# Shaping an antibody against a helical patch of RNA polymerase

The target comes from the RNA polymerase of Candidatus Regiella insecticola and may represent a single domain. The site is a helical surface where small and aliphatic side chains lie among charged and polar ones. The binder is an antibody Fv, numbered sequentially along each chain.

Target sequence: MLQQAETWAAQYAQGVITTAKEEADDKLSNELARLVALKKVNPSIRDEEIITLQNNREQVLAHLNQASYRLDAIRLIVVTH

Starting antibody: VH: QVQLVQSGAEVKKPGSSVKVSCKASGGTKRSQIISWVRQAPGQGLEWMGWIVLSLGVANYAQKFQGRVIITADESSNTAYMELNSLKSEDTAVYYCAKSSNRSKGGEVSTSLLVFDIWGQGTMVTVSS VL: DIVLTQTPLSLPVSLGDQASISCRSSQSLLDSGGNNGLHWYLQKPGQSPKLLIYKASNRASGVPDRFSGSGSGTDFTLKISRVEAEDLGVYFCSQGLILEYATFGAGTKLELK

The predicted pose of the binder on its target:
């Protein structure tokens, strides 16, 4: 029989990852938008800075997606055993 | 599921203004970037600008700078596009569009100007 | 602004044909992370556009594997290995290399001979 505490721990951890993904996406998207808007009035801001921030955003979100996949695999094992 | 629902078709006279709404529904509230894209009859797609719903920060295509005003009402999760000084060549279908919240797996977009969610379009006709 | 040039503008086909559509950018769309900011859409008559391919080669969810994208930098290609009736319509490439603006190609109409 699956241990109920392990199932609840997995559900809690999935909730934490989901919240982290949402917060990261919101913050990084807002930073990108602010930087683009600032570039309109500050010519010292270059496309490379915007591209760097975009790449950092992609890396953070990809990392959080990877953690979610590993947790989903753990949940399946717990539920089936 | 996330949907973008736009206001209905409009018929306008030259020199007037039009304001089209785009309500995001069916998903969680959050920071979202809504773009406006238009298409004249028989023509291609033309990006007009975007807005961040949560911030009210907007950015416009150079062609439309000074004629378009994009605004947001975060409490209703709605974006608005107002086009002023209408001419007959402004006759088009006006779409709002956005990137979806999250793709599963490796489908995370690095571009927020990738549009996999579109409104149904709003026909605006400018004629005397 | 970045200009996207699609060829051909019209592509007559028979069902079952292989189809190939080109998109050429006036500037490189390759970013420092190795991603190309080039995307493909299909618009069927009376419908909103639908995303097919993002970042040059990634199929969007629900897009059949007969669609493939390739290319890098300035030259990009969309291929359909066997055209089906539901594939008919207008194909647009787009760029969104940075959040500052997007550009669309003029479109390629895939139509029956």
């Amino acid at each position: 029989m699956l241990q109920q505490a392990e199932t609840w721990a997995a559900q809690y951890a999935q909730g934490v990852i989901t919240t982290a993904k949402e917060e990261a996406d919101d913050k990084l998207s807002n930073e990108l938008a602010r930087l683009v808007a600032l570039k309109k009035v500050n010519p010292s801001i270059r496309d490379e800075e915007i591209i760097t921030l975009q790449n950092n955003r992609e890396q953070v979100l990809a990392h959080l997606n990877q953690a979610s996949y590993r947790l989903d695999a753990i949940r399946l094992i717990v539920v089936t055993h | 599921q996330v949907q973008l629902v736009q206001s209905g078709a409009e018929v306008k006279k030259p020199g007037s203004s039009v304001k089209v709404s785009c309500k995001a529904s069916g998903g969680t509230k959050r920071s979202q970037i809504i773009s406006w894209v238009r298409q004249a009859p028989g023509q291609g797609l033309e990006w007009m600008g975007w807005i961040v719903l949560s911030l009210g920060v907007a950015n416009y295509a150079q062609k439309f700078q000074g004629r378009v005003i994009i605004t947001a009402d975060e409490s209703s999760n709605t974006a608005y596009m107002e086009l002023n000084s209408l001419k007959s060549e402004d006759t088009a279908v006006y779409y709002c569009a956005k990137s979806s919240n999250r793709s599963k797996g490796g489908e995370v977009s690095t571009s927020l100007l990738v549009f996999d969610i579109w409104g149904q379009g709003t026909m605006v006709t400018v004629s005397s | 602004d970045i200009v996207l040039t699609q060829t051909p503008l019209s592509l007559p086909v028979s069902l079952g044909d292989q189809a190939s559509i080109s998109c050429r950018s006036s500037q490189s769309l390759l970013d420092s992370g190795g991603n190309n900011g080039l995307h493909w859409y299909l618009q069927k008559p009376g419908q909103s556009p639908k995303l097919l391919i993002y970042k040059a080669s990634n199929r969007a969810s629900g897009v059949p594997d007969r669609f493939s994208g390739s290319g890098s930098g300035t030259d990009f290609t969309l291929k359909i290995s066997r055209v089906e009736a539901e594939d008919l319509g207008v194909y647009f490439c787009s760029q969104g290399l940075i959040l500052e603006y997007a550009t669309f190609g003029a479109g390629t109409k895939l139509e029956l001979k």

Structures and outcomes alike are computed, not measured, with effects on binding inferred from models of the complex. Each candidate is built on the best design so far and compared with it.

## 1. What does light-chain L99W do?

It is predicted to be harmful and is dropped. In CDR-L3, leucine rests against the target's L32, A33 and V36. With tryptophan, the complex has no reliable model, so the idea that the ring overfills this nonpolar patch is only an inference.

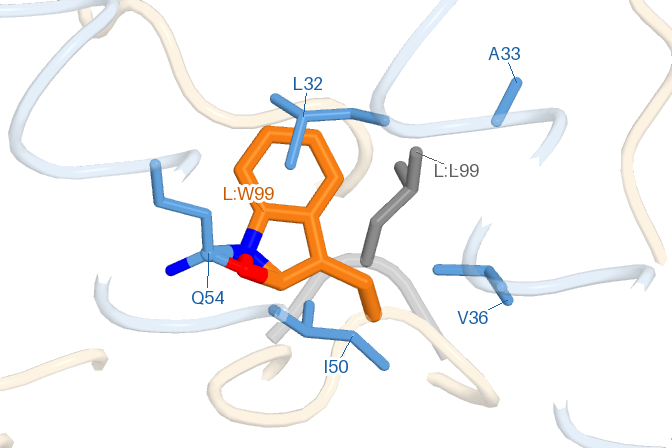
Light-chain L99W (old side chain gray, new orange) beside target L32, A33, V36, I50 and Q54 (blue). Only one of the repeated predictions is pictured each time, with dashes for its possible hydrogen bonds; the text follows the consensus of the predictions, so the two can differ.

## 2. How does heavy-chain N59Q + L112F fare?

The modelled interface deteriorates sharply, and the starting design stays. N59 in CDR-H2 hydrogen-bonds to target K40, while L112 in CDR-H3 lies against target S29 and R57. Both replacements are larger, but with no dependable binding geometry, neither can be singled out.

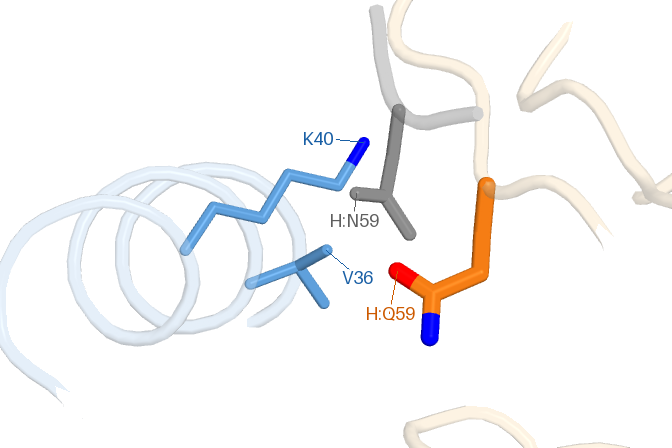
Heavy-chain N59Q with target V36 and K40.

## 3. What happens with heavy-chain I33Y?

It is predicted to stabilize the complex and is carried forward. This CDR-H1 isoleucine has no consistent contact, whereas tyrosine lies against target S29 and A33 and hydrogen-bonds to their backbone. Their small side chains probably let the ring approach the helix closely. Nearby, heavy-chain R30 trades salt bridges with target D25 and D26 for one with E22.

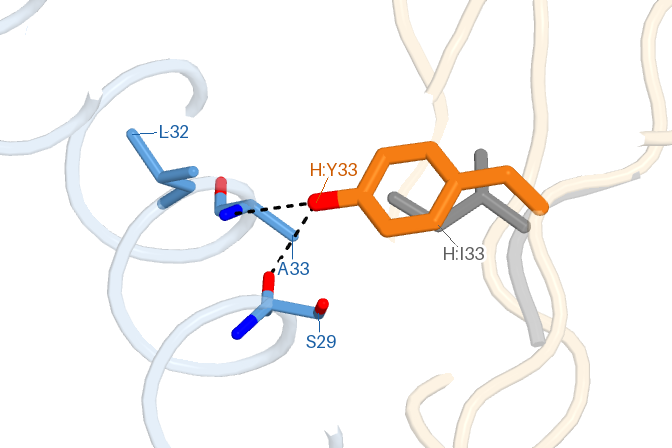
Heavy-chain I33Y with target S29, L32 and A33.

## 4. What comes of heavy-chain Y33R + R102S + light-chain E100Y?

This candidate comes out far behind in the prediction and is discarded. It removes the newly placed tyrosine and the salt bridge from E100, in CDR-L3, to target K39. R102 has no regular contact to lose. No trustworthy arrangement emerges, so the blame cannot be divided.

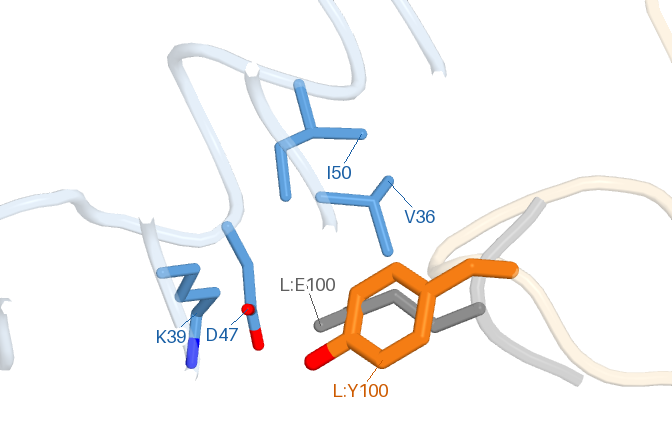
Light-chain E100Y with target V36, K39, D47 and I50.

## 5. How does heavy-chain R30F + light-chain L99S compare?

Predicted affinity decreases steeply, and neither substitution is kept. Phenylalanine cannot reproduce R30's salt bridge with target E22, and serine offers little to cover target L32, which L99 touches. Either loss could matter, though the model is too uncertain to show new contacts.

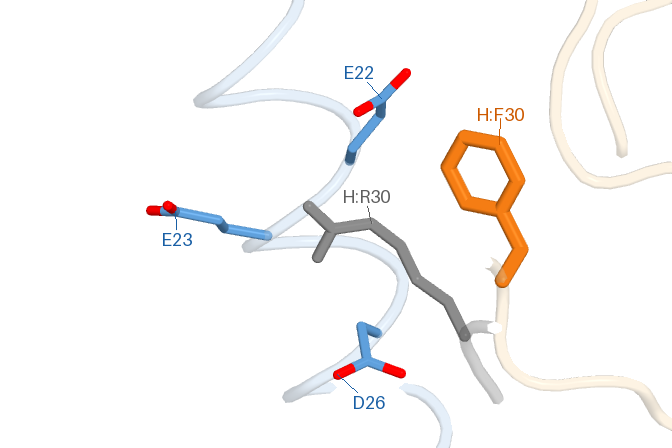
Heavy-chain R30F, overlaid on the earlier design's pose, with target E22, E23 and D26.

## 6. What is the effect of heavy-chain N101R + light-chain G33L?

The modelled interface improves, and both are adopted. In CDR-H3, arginine turns a hydrogen bond with target D25 into a salt bridge, despite sitting near the positive target R57. In CDR-L1, leucine reaches target E58 and Q59, which glycine does not engage. Either or both may account for the gain, which comes even as heavy-chain E107 loses touch with target Y69.

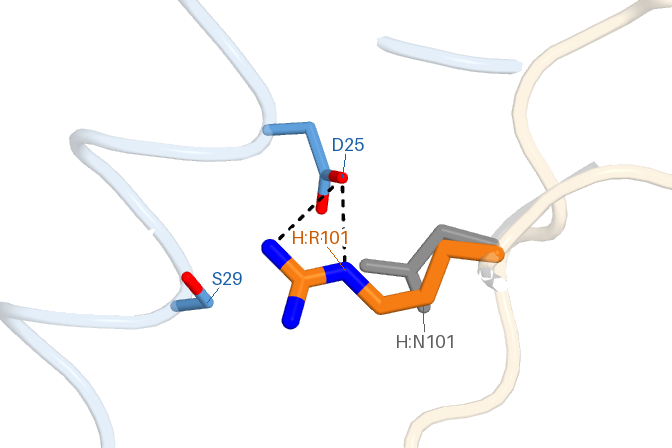
Heavy-chain N101R with target D25 and S29.

## 7. What does light-chain L97Y change?

It is predicted to be harmless, but brings no clear gain and is set aside. This CDR-L3 position keeps its backbone hydrogen bond to target Q54, and the ring adds packing against target I51. An extra contact need not make a better design.

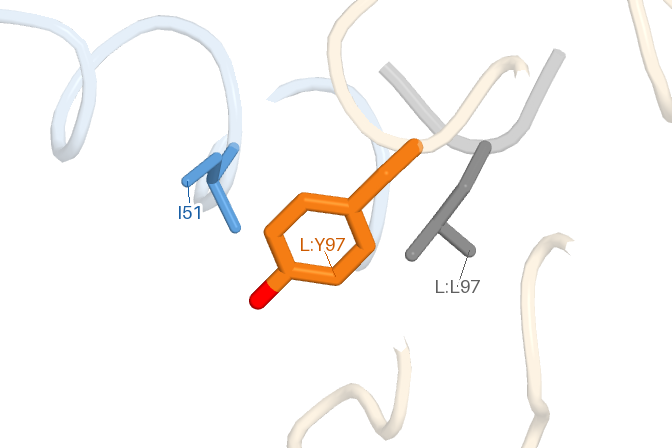
Light-chain L97Y with target I51.

## 8. How does heavy-chain L55I perform?

Predicted affinity is about unchanged, so leucine stays. Both isomers lean on target N30 and R34 from CDR-H2, suggesting that nonpolar bulk matters here more than where the side chain branches.

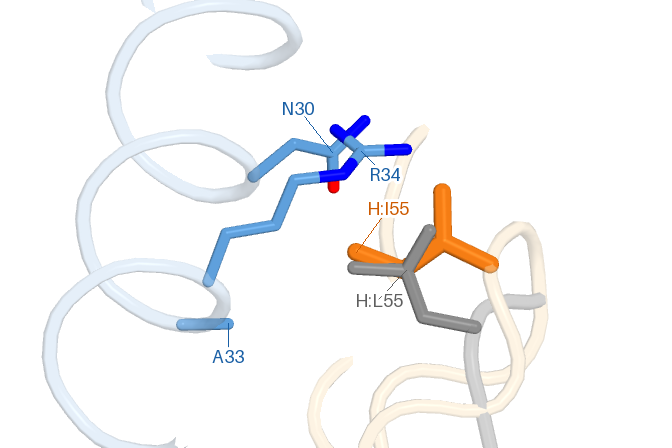
Heavy-chain L55I with target N30, A33 and R34.

## 9. What follows from heavy-chain R30H + S31H + light-chain L33W?

The set is predicted to destabilize the complex greatly and is rejected. R30 packs against target E22 and D26 and now pairs with D25; the shorter, mostly neutral histidine holds none of these. H31 still hydrogen-bonds to target D26 and N30, and W33 covers E58 and Q59 as leucine does. Losing the arginine is a plausible cause, though heavy-chain Y33 also sheds contacts.

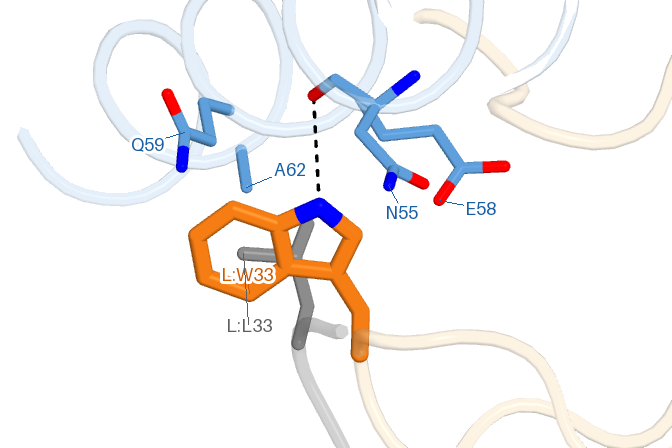
Light-chain L33W with target N55, E58, Q59 and A62.

## 10. Where does heavy-chain S31Q + E107P + light-chain L33W land?

It comes out well behind in the prediction, without a credible bound model, and is dropped. S31 hydrogen-bonds to target D26 and N30, L33 meets E58 and Q59, and E107 only grazes K21 and N65. Larger side chains might crowd the helices, or proline might distort CDR-H3; the contacts cannot say which.

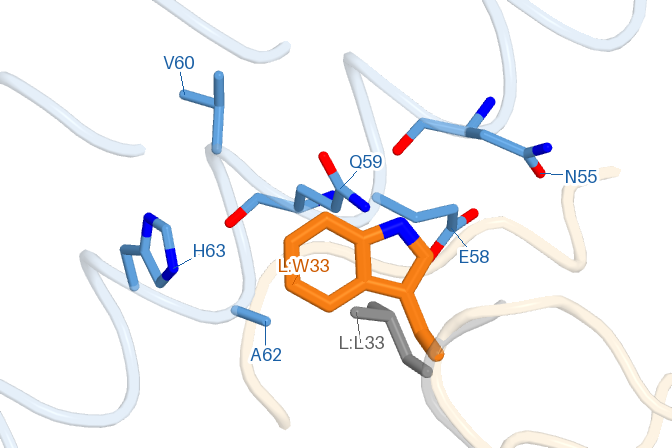
Light-chain L33W, overlaid on the earlier design's pose, with target N55, E58, Q59, V60, A62 and H63.

## 11. What happens with heavy-chain L112K?

Predicted affinity decreases sharply, so leucine remains. Its packing against target S29 and R57 disappears, and lysine brings a positive charge close to that arginine. Repulsion and lost nonpolar contact probably act together, and heavy-chain Y33 also slips from target S29.

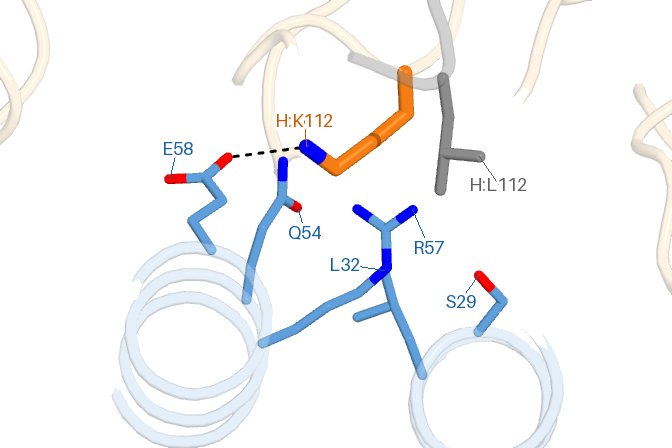
Heavy-chain L112K with target S29, L32, Q54, R57 and E58.

## 12. How does heavy-chain V108Y + S109N fare?

This CDR-H3 pair is predicted to be very harmful and is not retained. V108 touches target D25, whereas tyrosine finds no lasting partner. Position 109 goes from brushing target R57 to a backbone hydrogen bond with it. Heavy-chain Y33 and T110 lose packing against target S29 and L61, respectively, hinting at a wider shift, but the contacts hardly explain so large a drop.

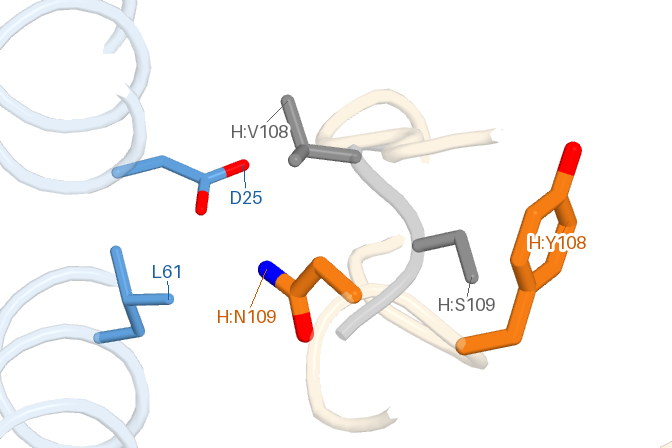
Heavy-chain V108Y + S109N with target D25 and L61, the old binder overlaid on the new pose.

## 13. What does heavy-chain V57I + E107D + light-chain L97Y do?

Predicted affinity increases, making this the best design so far. In CDR-H2, the longer isoleucine extends valine's contact with target A33 to R34. D107 only skims target N65, and Y97 again reaches I51. Heavy-chain R101 gains a hydrogen bond to target S29, and light-chain I98 adds packing with D47 and I50. L97Y alone was neutral, so the gain probably involves the other substitutions, but none can be credited individually.

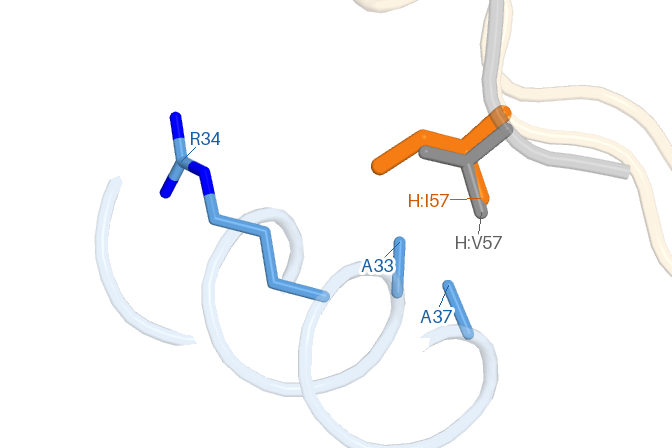
Heavy-chain V57I with target A33, R34 and A37.

## 14. What comes of heavy-chain V108Y + S109N + light-chain G37Y?

The candidate comes out level in the prediction and is not adopted. None of the original residues now contacts the target consistently. Y108 meets target L61, N109 stays free, and Y37 in CDR-L1 grazes E58. The same heavy-chain pair was costly in candidate 12, so its effect seems to depend on the surrounding sequence.

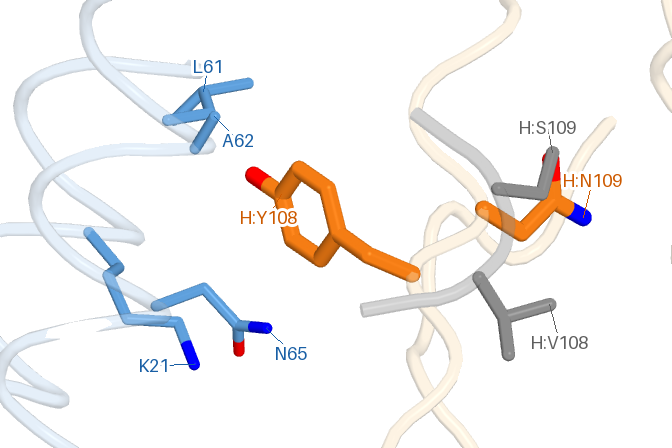
Heavy-chain V108Y + S109N with target K21, L61, A62 and N65.

## 15. How does heavy-chain V108Y + light-chain G37Y compare?

The modelled interface holds steady, and the best design so far stands. Like valine, Y108 has no regular partner, while Y37 only brushes target N55 and E58. Both rings seem too peripheral to add much.

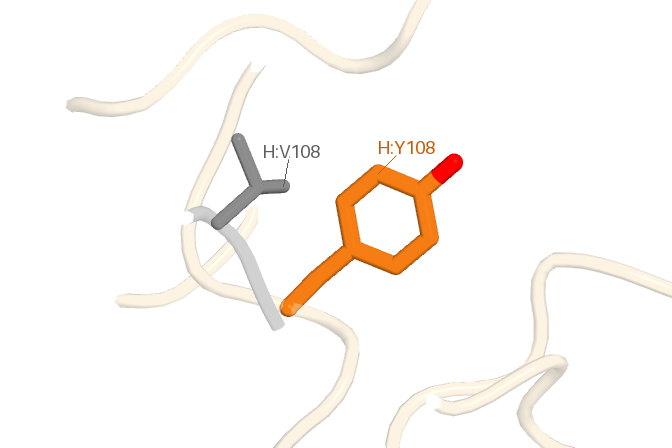
Heavy-chain V108Y, with no target residue near enough to draw.

## 16. What is the effect of heavy-chain S31T + I57H + light-chain Y97W?

The combination is predicted to destabilize the complex and is dropped. Threonine keeps serine's hydrogen bonds to target D26 and N30 and adds packing. Histidine keeps target R34 but trades A33 for A37, and tryptophan loses I51. Light-chain L99 also leaves target V36. Poorer nonpolar fit may outweigh the added contacts, though no substitution is isolated.

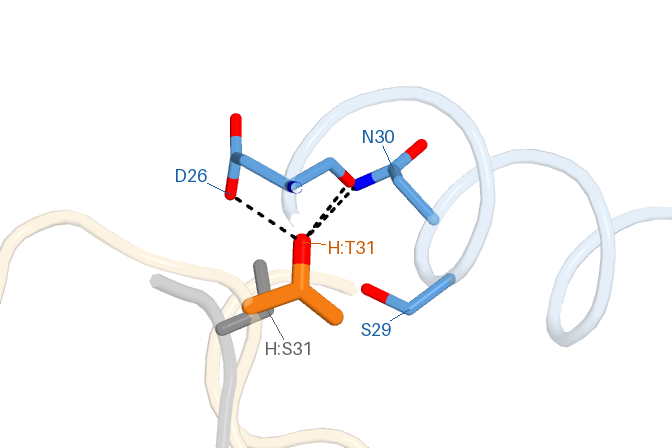
Heavy-chain S31T with target D26, S29 and N30.

## 17. How does heavy-chain V52L + L55Q perform?

The modelled interface deteriorates, and neither is kept. In CDR-H2, L52 packs against target N30 and A33, which valine only skims, but Q55 exchanges packing on N30 and R34 for a hydrogen bond to R34. That may be a poor trade, or the larger L52 may displace its neighbours, since several CDR-H3 contacts also vanish.

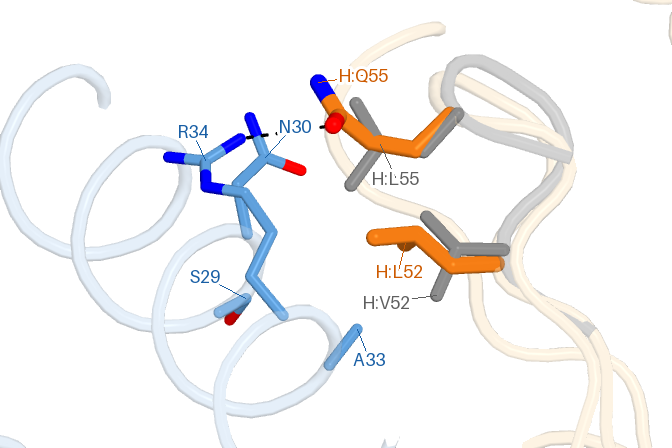
Heavy-chain V52L + L55Q with target S29, N30, A33 and R34.

## 18. What does heavy-chain V108Y do alone?

It is predicted to be harmless, with no real benefit, so valine stays. Neither side chain engages the target consistently, which fits a position lying outside the interface in this design.

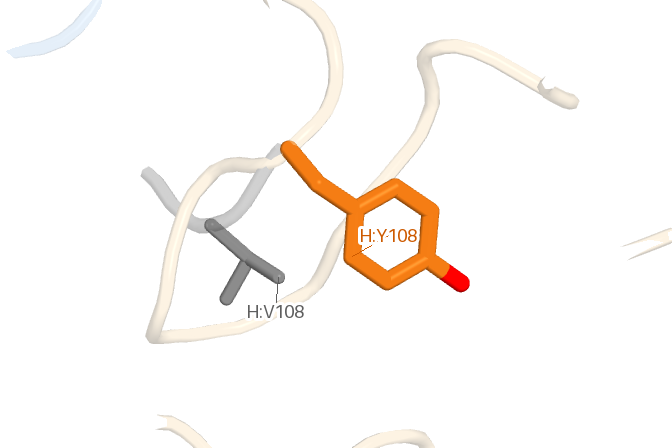
Heavy-chain V108Y, with no target residue close enough to show.

## Which design is best overall?

Candidate 13 comes out far ahead of the start in the prediction, with a confidently modelled interface. It carries heavy-chain I33Y + V57I + N101R + E107D and light-chain G33L + L97Y.

Final antibody: VH: QVQLVQSGAEVKKPGSSVKVSCKASGGTKRSQYISWVRQAPGQGLEWMGWIVLSLGIANYAQKFQGRVIITADESSNTAYMELNSLKSEDTAVYYCAKSSRRSKGGDVSTSLLVFDIWGQGTMVTVSS VL: DIVLTQTPLSLPVSLGDQASISCRSSQSLLDSLGNNGLHWYLQKPGQSPKLLIYKASNRASGVPDRFSGSGSGTDFTLKISRVEAEDLGVYFCSQGYILEYATFGAGTKLELK

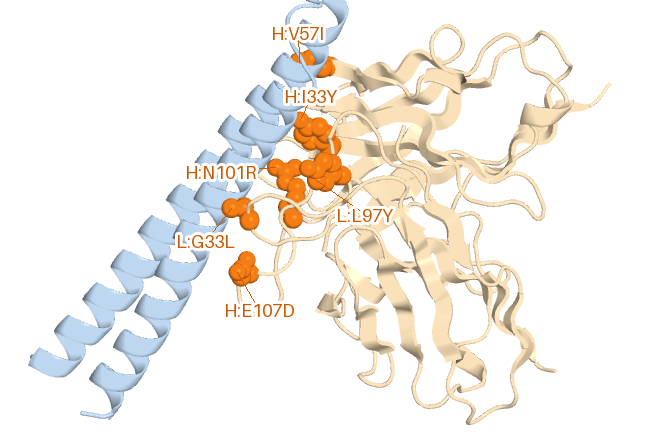
The final complex, with the target pale blue, the binder pale orange and side chains that differ from the start as orange spheres.

## What does this target want from a binder?

The predictions favor arginines at heavy-chain 30 and 101, facing the target's acidic E22, D25 and D26, with a small hydrogen-bonding residue at heavy-chain 31. Tyrosine at heavy-chain 33, the only substitution to give a predicted gain alone, suits the small target residues S29 and A33.

Around it, the models favor nonpolar packing: heavy-chain W50 on target A33 and V36, leucine or isoleucine at heavy-chain 55 on N30 and R34, I57 on A33 and R34, and L112 on S29 and R57. From the light chain, L33 covers target E58 and Q59, Y97 and I98 meet I51, L99 fits L32 and V36, and E100 pairs with K39. Many of these preferences rest on contacts or combined substitutions and are less certain.

The predictions argue against lysine at heavy-chain 112 and tryptophan at light-chain 99 and, more tentatively, against removing heavy-chain R30 or making heavy-chain 55 polar. Large rings at the fringe, at heavy-chain 108 or light-chain 37, bring no predicted benefit.